# An antibody Fv against the molybdopterin synthase sulfur carrier subunit

## The starting interface

The starting design is an antibody Fv that sits against strands and loops of its target, the molybdopterin synthase sulfur carrier subunit from Pseudomonadota. Nothing here is measured in a lab: all structures and outcomes are computed.

Target sequence: MIRILYFASLRERLGSDGETVSDAPGSVAALRAALAARGGDWQQAFAGDQRVLVAVNQEMADDASLLKDGDEVGFFPPVTGG

Starting design: VH: QVQLQESGPGLVAPSQSLSITCTVSGFSLSSSNVNWVRQPPGKGLEWLGMIRPNGSTNYNSALKSRLSISKDNSKSQVFLKMNSLHTDDTARYYCARNFGLGMGYWGQGTTLTVSS VL: DIVLTQSPASLSASVGETVTITCRASGNIGHNLAWYQQKQGKSPQLLVYYTDFLADGVPSRFSGSGSGTQYSLKINSLQPEDFGSYYCQHNYKGLSTFGGGTKLEIK

The predicted pose of the binder on its target:
């Protein structure tokens, strides 16, 4: 079971602060693909040209990062630089 | 609601050891990291270390040889131990949990005075 | 270890002014920079994380920016409650340090 948290403007875009996924994907890449496969707002947020950032257990991660039961995955909108 | 509370001995003699407990509620230590930070009187913040959900730790490199962080998930407690205390270890000690990628939840802190 | 050099060390300003506090890292920290406010006798409060994300409840007059080794916190239209101390902090690759702090005082 994976706990997902959405941060910053991503919360408004998805209408959600977070959710739990019972079937833990093996990696961040797999989780991102599963979320994008929902279509709609989820596809727009997680589709390839929109690079939402990811953290695993409050540390920055990447698509290759492995996930295990009990992990917390945070998603953030892209940084808009100064 | 997320809460953290530090408790410690208050006063300790030099060369002895410190043990401070952080008791948490409103979240699980199996899914969150916890940081320790101290602040000497009138001075800035100094990060001491952190413990991850899996129990792995990282420490401030200058203090690493004297620090140990551990936890008991079932008691919702995180422990900070520091050996060979000096008077300049006098500070307020905080535990903190992340919100996103910053420390968004802090305890009130507990004061340690190291004095003969 | 990454050293954060924060400037200025102290700053006097009037209500309604705009101020900028800077934080320079001794190496690239990949946007892993947070800002905290601390009022005298209180615990620090998170303002900004990962360069420019506002923590919940933080007014929009606060904004962060930067990349690589150079980062800033901007406070537009200062309010009386904004006076206090400000710290930057990095949390890059599982390690962390704080800047030396900036004391913001009412002029």
């Amino acid at each position: 079971m994976i706990r997902i948290l959405y941060f910053a403007s991503l919360r408004e875009r998805l209408g959600s602060d977070g959710e739990t996924v019972s079937d833990a994907p093996g990696s961040v890449a797999a989780l991102r693909a599963a979320l994008a496969a929902r279509g709609g707002d989820w596809q727009q947020a997680f589709a390839g040209d929109q690079r939402v950032l990811v953290a695993v257990n409050q540390e920055m991660a990447d698509d290759a990062s492995l996930l295990k039961d009990g992990d917390e995955v945070g998603f953030f909108p892209p940084v808009t630089g100064g | 609601q997320v809460q953290l509370q530090e408790s410690g001995p208050g006063l300790v003699a030099p060369s002895q050891s410190l043990s401070i407990t952080c008791t948490v509620s409103g979240f699980s230590l199996s899914s969150s990291n916890v940081n320790w930070v101290r602040q000497p009187p009138g001075k800035g913040l100094e990060w001491l270390g952190m413990i991850r959900p899996n129990g792995s730790t990282n420490y401030n490199s200058a203090l690493k040889s004297r620090l140990s962080i551990s936890k008991d998930n079932s008691k919702s407690q995180v422990f900070l131990k520091m050996n060979s205390l000096h008077t300049d270890d006098t500070a307020r000690y905080y535990c903190a949990r992340n919100f996103g990628l910053g420390m968004g939840y802090w305890g009130q802190g507990t004061t340690l005075t190291v004095s003969s | 270890d990454i050293v954060l050099t924060q400037s200025p060390a102290s700053l006097s300003a009037s209500v309604g002014e705009t101020v900028t506090i800077t934080c320079r890292a001794s190496g690239n920290i990949g946007h892993n920079l947070a800002w905290y406010q601390q009022k005298q006798g209180k615990s620090p409060q998170l303002l900004v994380y990962y360069t420019d994300f506002l923590a919940d409840g933080v007014p929009s007059r606060f904004s962060g920016s930067g990349s690589g080794t150079q980062y800033s916190l901007k406070i537009n239209s200062l309010q009386p409650e904004d006076f206090g101390s400000y710290y930057c902090q990095h949390n890059y690759k599982g390690l962390s340090t704080f800047g030396g702090g900036t004391k913001l005082e009412i002029k």

Binder residues carry H: for the heavy chain or L: for the light chain, and target residues have no prefix. Numbering is sequential along each chain.

In CDR-H3, H:Phe99 rests on Phe7, H:Leu101 lies against Glu59, Met60 and Phe76, and H:Arg97 forms a salt bridge with Glu72. H:Asn33 and H:Asn98 meet Gln58, while H:Arg52 pairs with Glu59. In CDR-L2, L:Tyr50 covers Leu53, Met60 and Val79, L:Phe53 touches Ala8, Phe76 and Pro77, and L:Asp56 pairs with Arg11.

Each step makes one or more substitutions in the best design so far and is compared with it.

## CDR-H3 and the surrounding loops

Is the H:Leu101→Gly variant a stronger binder or a weaker one? A much weaker one, by prediction. The model can no longer place the antibody reliably. Glycine has no side chain to cover Met60 and Phe76, which suggests that the leucine is a hydrophobic anchor. The starting design stays.

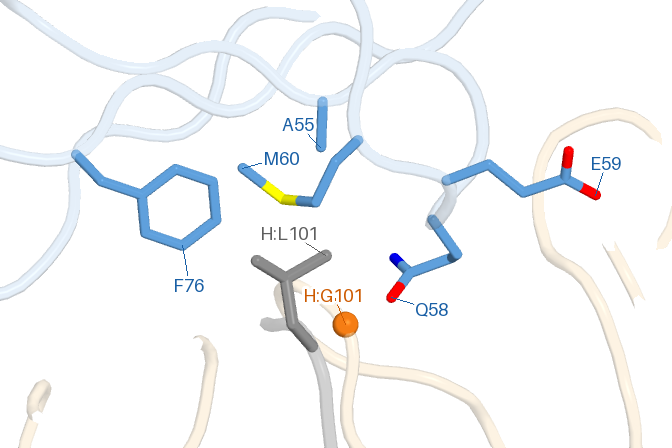
H:Leu101→Gly beside Glu59, Met60 and Phe76, with the old side chain gray, the new one orange and target residues blue. Each close-up shows one of several predicted models, with close polar atoms joined by dashes; the discussion ignores those that don't recur across predictions.

Is H:Gly100→Ser + L:Asn32→Gly + L:Asp52→Thr worth making? Probably not, as binding is predicted to fall. All three original residues only graze the target: H:Gly100 near Phe7 and Phe76, L:Asn32 at Met60, and L:Asp52 near Val79. The variant's placement is uncertain, and these light contacts do not explain the loss. It is dropped.

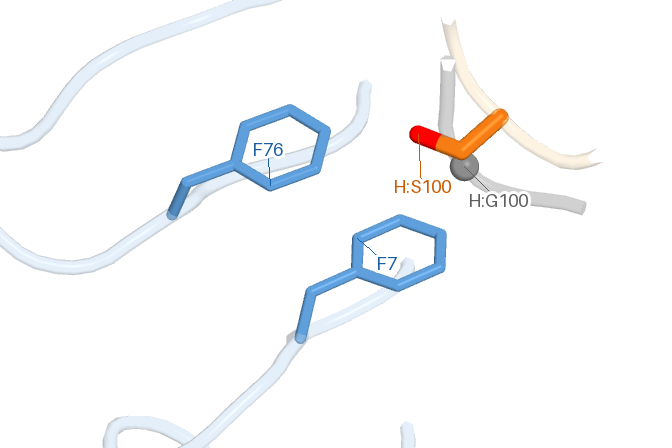
H:Gly100→Ser near Phe7 and Phe76.

How does H:Ser32→Asn + L:Asn32→Ile + L:Tyr50→His rate? Most likely harmful to predicted binding, so it is set aside. No dependable arrangement emerges. H:Ser32 and L:Asn32 are marginal contacts, whereas L:Tyr50 spreads over Leu53, Met60 and Val79. A smaller, more polar ring may cover that greasy patch poorly, though this step cannot single it out.

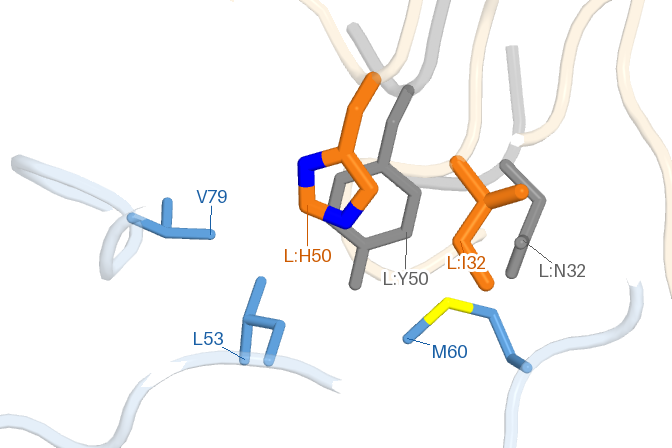
L:Tyr50→His and L:Asn32→Ile with Leu53, Met60 and Val79.

Does binding go up, go down or stay flat after H:Asn33→Tyr? Down, the model predicts. The asparagine in CDR-H1 uses its backbone to hydrogen-bond with Gln58, and with tyrosine the complex becomes uncertain. Tyrosine has the same backbone, so its bulky ring may be crowding the target's loop. Asparagine stays.

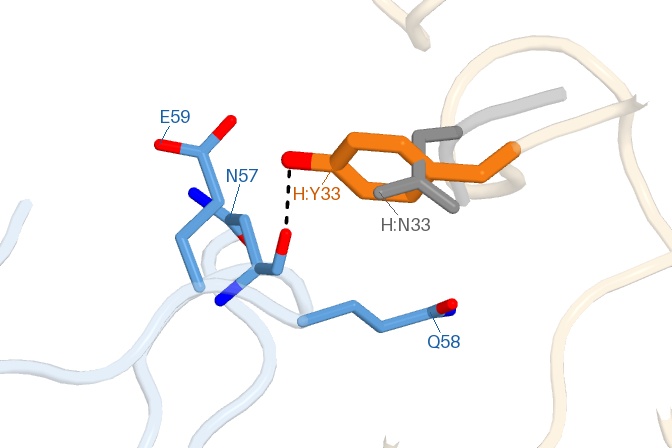
H:Asn33→Tyr beside Asn57, Gln58 and Glu59.

How would H:Ser31→Asp + H:Leu101→Phe + L:Phe53→Leu + L:Gly94→Thr change the interaction? It is predicted to weaken it greatly, and the set is discarded. The antibody finds no clear position. Phenylalanine may fit the leucine's site badly, L:Leu53 gives up a ring against Phe76 and Pro77, and H:Asp31 puts a negative charge near Glu72. L:Gly94 only brushes Glu59. Any of these substitutions could contribute.

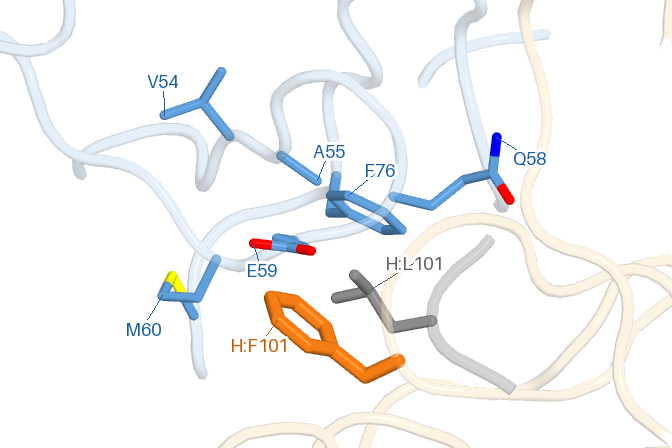
H:Leu101→Phe among Ala55, Glu59, Met60 and Phe76.

## Around Phe7 and Pro77

Does H:Phe99→His make a better binder? Yes, by prediction, and it is carried forward. Histidine rests on Phe7 just as phenylalanine does, so the contacts do not explain the gain. One possibility is that a smaller, polar ring suits a partly exposed site while still offering a flat face to Phe7.

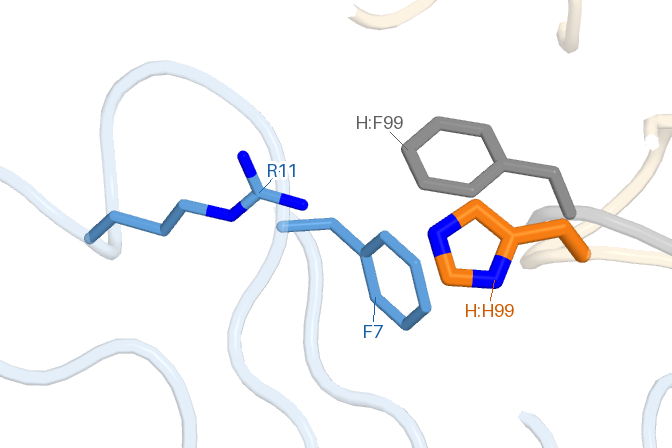
H:Phe99→His with Phe7 and Arg11.

Is the H:Ser31→Asn + L:Asp52→Ala + L:Phe53→His variant stronger or weaker? It is predicted to be stronger, and all three are kept. H:Asn31 retains the backbone hydrogen bond that the serine now makes to Gln58 and adds a bond to the Gly70 backbone. L:His53 leaves Phe76 but stays against Ala8 and Pro77, and it hydrogen-bonds to the Pro77 backbone, which phenylalanine's ring cannot do. L:Ala52 gives up a faint touch on Thr80, and H:Leu101 slips off Glu59. The new polar bonds plausibly help, but neither is tested alone.

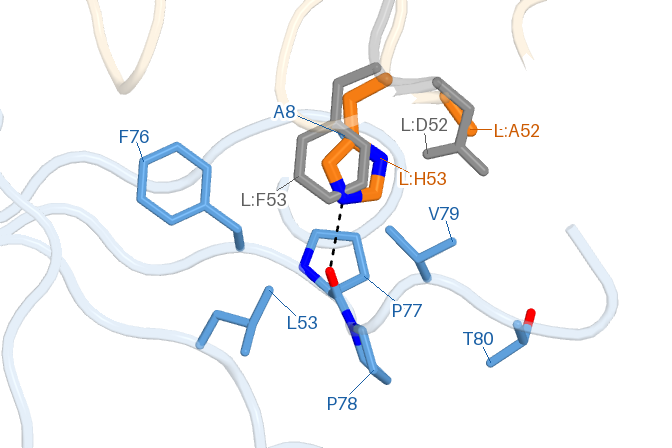
L:Phe53→His and L:Asp52→Ala near Ala8, Phe76, Pro77 and Thr80.

## The target's sheet and the Gln58 loop

Is H:Gly100→Phe worth it? Probably not, since predicted binding drops. Where glycine only skims the surface, the ring settles onto Phe7, Ala55, Gly74 and Phe76. However, H:Asn31 loses its bonds to Gln58 and Gly70, and H:Pro53 leaves Asn57. In this setting, fitting the ring seems to cost the heavy chain its hold nearby. Glycine is retained.

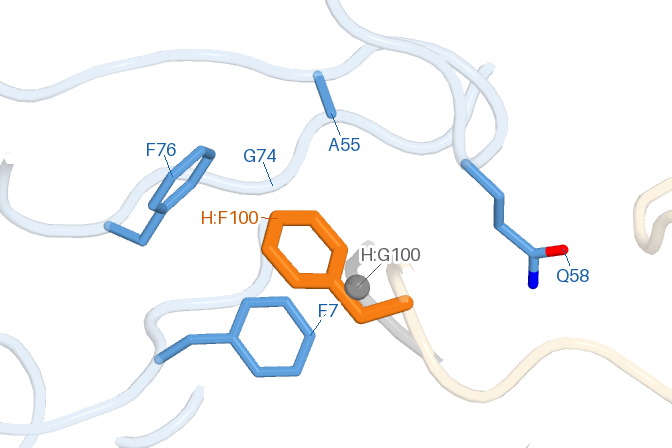
H:Gly100→Phe with Phe7, Ala55, Gly74 and Phe76.

How does H:Asn33→Leu + H:His99→Glu + L:Gly30→Asp rate? The prediction says harmful, and it is not kept. H:Leu33 preserves the backbone bond to Gln58 and touches Glu59, but loses the asparagine's bond to the Asn57 backbone. H:Glu99, lacking a ring, hardly reaches Phe7. Position L:30 makes no lasting contact either way. The two heavy-chain losses are plausible causes, and H:Asn31 also lets go of Gly70.

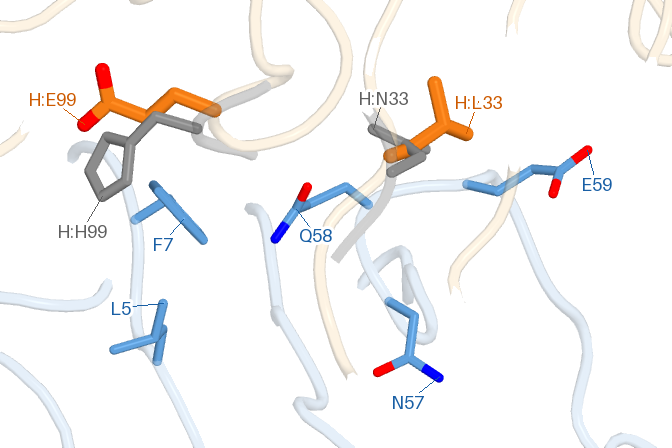
H:Asn33→Leu and H:His99→Glu with Phe7, Asn57, Gln58 and Glu59.

Up, down or flat after H:Arg52→Lys + H:Leu101→Asp + L:His31→Phe? Far down, by prediction, with no trustworthy placement, so the set is dropped. Aspartate brings a charge to Met60 and Phe76, next to the like-charged Glu59, making it the leading suspect. Lysine may also reproduce the arginine's salt bridge to Glu59 poorly, and the effect of replacing L:His31 on Val79 is unresolved.

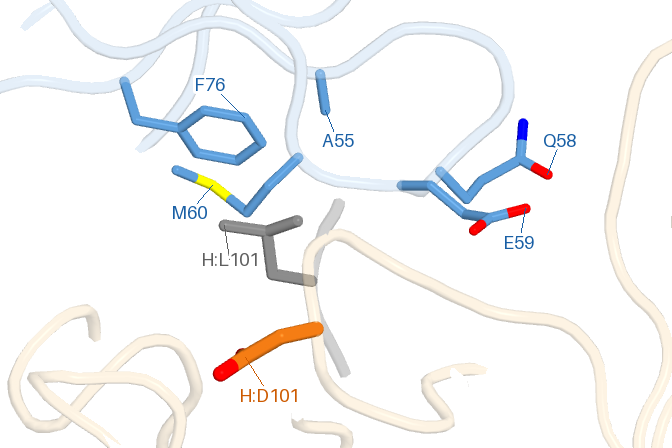
H:Leu101→Asp, laid onto the earlier design's pose, near Glu59, Met60 and Phe76.

What would H:Asn33→Gln + H:Gly100→Phe + H:Met103→Ile + L:Asn91→Lys do to the interaction? The model expects it to strengthen, and this becomes the best design so far. H:Phe100 again covers Phe7, Ala55, Gly74 and Phe76, and H:Asn31 again loses its bonds. This time the longer H:Gln33 hydrogen-bonds to Glu59, replacing the asparagine's bonds to Asn57 and Gln58. H:Ile103 and L:Lys91 make no steady contact with the target.

Since the phenylalanine is unfavorable alone, its companions evidently matter. Glutamine's reach or internal support for CDR-H3 might accommodate the ring, but the step does not separate them.

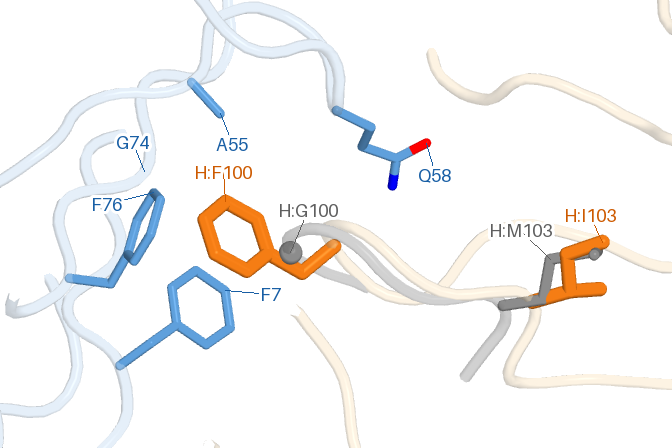
H:Gly100→Phe and H:Met103→Ile, with Phe7, Ala55, Gly74 and Phe76.

## The light chain and the base of CDR-H3

Does L:His31→Phe + L:Tyr49→Phe + L:Lys93→Pro improve the binder? No, it is predicted to be worse and is left behind. L:Phe31 keeps the Val79 contact, framework residue L:Phe49 sits more firmly on Phe7, and L:Pro93 brushes Glu59 as lysine does. Elsewhere, L:Thr51 leaves Val79, L:Tyr92 leaves Met60, and H:Gln33 switches from Glu59 to Gln58. Proline may reshape CDR-L3, but the contacts give no clear cause.

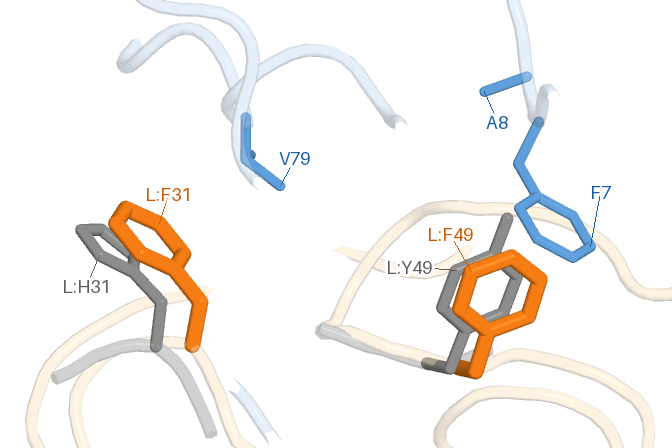
L:His31→Phe and L:Tyr49→Phe with Phe7, Ala8 and Val79.

Stronger or weaker with L:Tyr50→Asp + L:Gly94→Ala? Much weaker in the prediction, so neither is kept. The model cannot settle on a complex. By now the tyrosine spans Leu53, Met60, Phe76 and Val79, a nonpolar surface ill suited to a short, charged side chain. That is the likelier cause, although losing the flexible glycine near Glu59 could also matter.

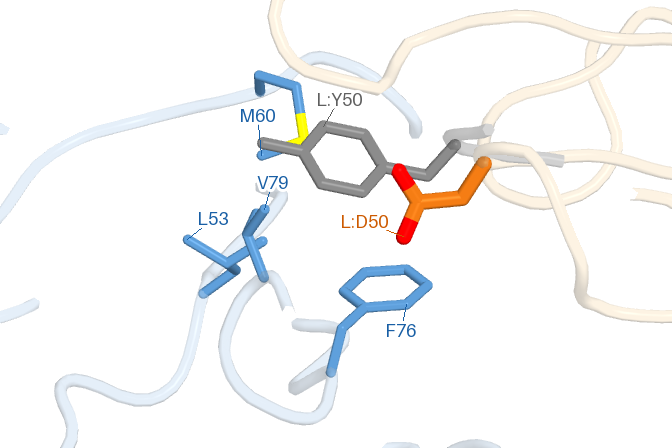
L:Tyr50→Asp facing Leu53, Met60, Phe76 and Val79.

Is H:Arg97→Thr + L:Ser96→Gly worthwhile? Probably, yes: a gain is predicted, and both are carried forward. The arginine no longer has its initial salt bridge to Glu72 and merely grazes Gln58. Neither new residue holds the target, yet H:Ser32 gains a hydrogen bond to Gln58, H:Gln33 trades its Glu59 bond for a backbone bond to Gln58, and H:Arg52 lies closer against Glu59. The benefit looks indirect, perhaps because smaller residues let the loops settle.

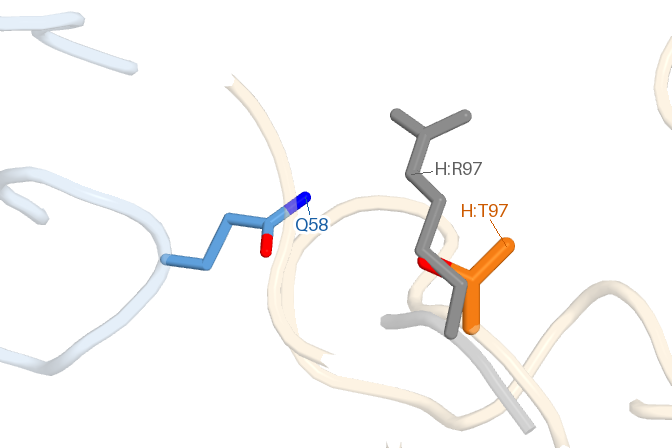
H:Arg97→Thr near Gln58.

How does H:Gln33→Gly + H:Phe100→Val + L:His53→Tyr rate? Very harmful to predicted binding, and it is discarded. L:Tyr53 reaches further than histidine, adding Phe76, Pro78 and Val79 and bonding to the backbone from Pro77 to Val79. But H:Gly33 loses Gln58, as does H:Ser32, and H:Val100 keeps only Phe7 of the ring's partners. The heavy-chain losses probably dominate, leaving the tyrosine's own value unknown.

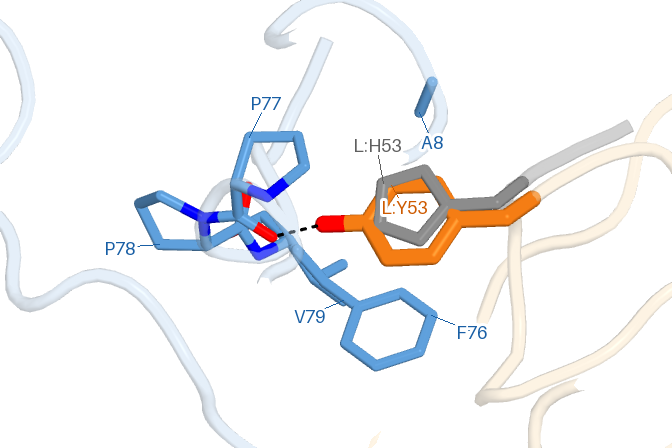
L:His53→Tyr along Ala8, Phe76, Pro77, Pro78 and Val79.

Which way does binding move after L:Thr51→Trp? Down, according to the model, so threonine stays. Both side chains touch Val79, but with tryptophan, L:His31 and L:Tyr50 lose that residue while L:His53 picks it up. H:Asn98 also loses its hydrogen bond to Gln58. The large ring appears to displace useful neighbors.

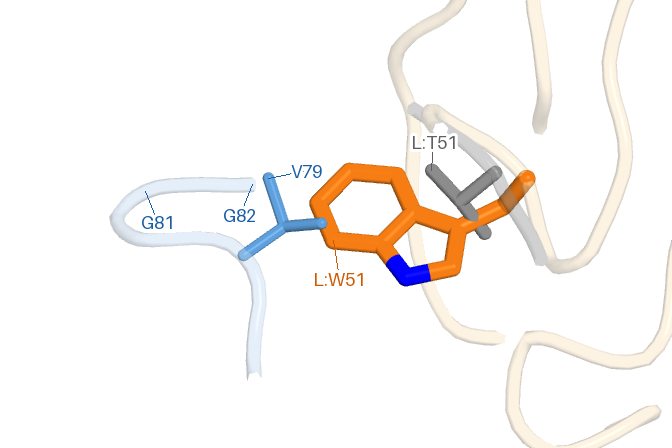
L:Thr51→Trp near Val79, Gly81 and Gly82.

## CDR-H3 beside Phe76

How would H:Leu101→Thr affect the interaction? A large weakening is predicted, and leucine is retained. Threonine touches Met60 but loses Glu59 and Phe76. Nearby, H:Ser32 loses its bond to Gln58, and H:Asn98 shifts to bonds involving backbone atoms. A short, polar side chain apparently cannot fill the site, in keeping with the glycine result.

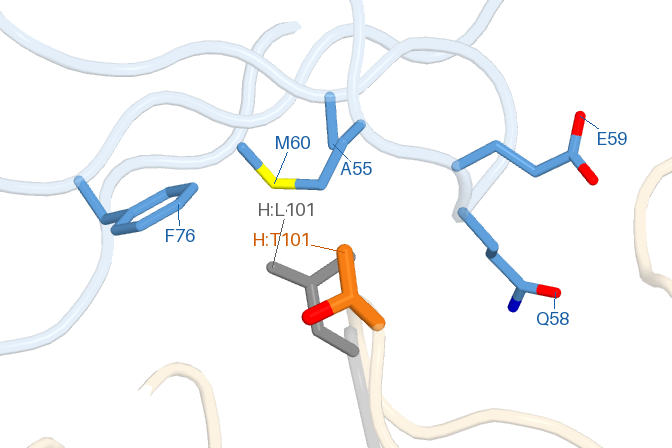
H:Leu101→Thr with Gln58, Glu59, Met60 and Phe76.

Does H:Gln33→Asn + H:Phe100→Tyr make a better binder? No, a far worse one by prediction, and it is not kept. H:Asn33 preserves the backbone bond to Gln58. H:Tyr100 adds Leu5, Gln58 and Glu72, hydrogen-bonding to Glu72 and the Gly74 backbone, but it leaves Phe76. L:Ala52 also leaves Val79, and L:Tyr92 leaves Met60. The hydroxyl may pull the ring out of position. Alternatively, a ring here may need glutamine at H:33, since the earlier pairing of phenylalanine with asparagine also fares poorly.

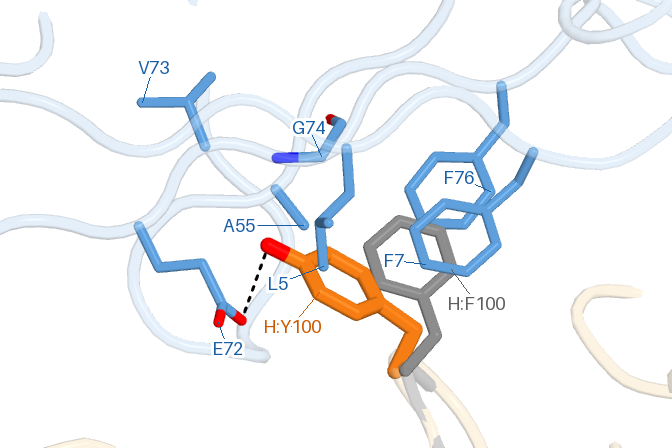
H:Phe100→Tyr with Leu5, Phe7, Glu72, Gly74 and Phe76.

## The resulting complex

The best design overall comes from the H:Arg97→Thr + L:Ser96→Gly step. It is predicted to bind far better than the start, and its interface is modelled with confidence. It also carries H:Asn31, H:Gln33, H:His99, H:Phe100, H:Ile103, L:Ala52, L:His53 and L:Lys91.

Final design: VH: QVQLQESGPGLVAPSQSLSITCTVSGFSLSNSQVNWVRQPPGKGLEWLGMIRPNGSTNYNSALKSRLSISKDNSKSQVFLKMNSLHTDDTARYYCATNHFLGIGYWGQGTTLTVSS VL: DIVLTQSPASLSASVGETVTITCRASGNIGHNLAWYQQKQGKSPQLLVYYTAHLADGVPSRFSGSGSGTQYSLKINSLQPEDFGSYYCQHKYKGLGTFGGGTKLEIK

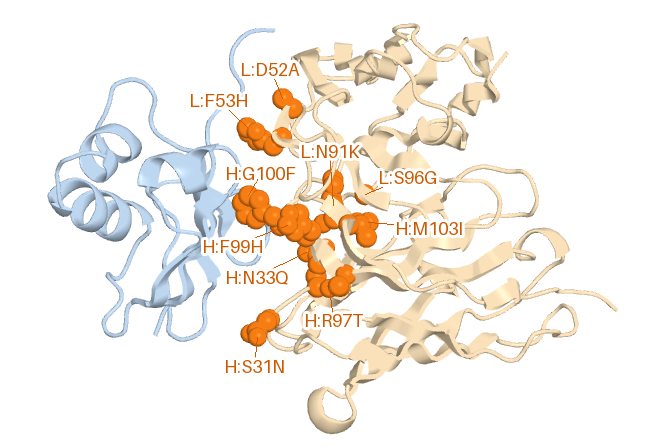
The whole final complex, with the target pale blue, the binder pale orange and side chains that differ from the start as orange spheres.

## What this target wants from a binder

The predictions favor close hydrophobic cover around Phe76. Leucine at H:101 has the firmest support: glycine and threonine each cause a large predicted loss, and sets containing phenylalanine or aspartate do too. Tyrosine at L:50 suits Leu53, Met60, Phe76 and Val79, though its replacements appear only in combinations. Phenylalanine at H:100 covers Phe7, Ala55, Gly74 and Phe76, but is favored only together with H:Gln33, H:Ile103 and L:Lys91.

Around that core, the predictions favor polar partners. H:Ser32, the H:Gln33 backbone and H:Asn98 hold Gln58, and L:His53 bonds to the Pro77 backbone. Framework residue L:Ser67 reaches the Gly82 backbone, while H:Arg52 and L:Asp56 complement the charges of Glu59 and Arg11. Histidine is preferred to phenylalanine at H:99, and the small H:Thr97 and L:Gly96 are favored as a pair.

The predictions argue against shrinking or charging the hydrophobic anchors, and against bulky rings at H:33 or L:51. They also give no reason to pursue extra contacts for their own sake, since a side chain that touches more of the target can cost its neighbors their hold.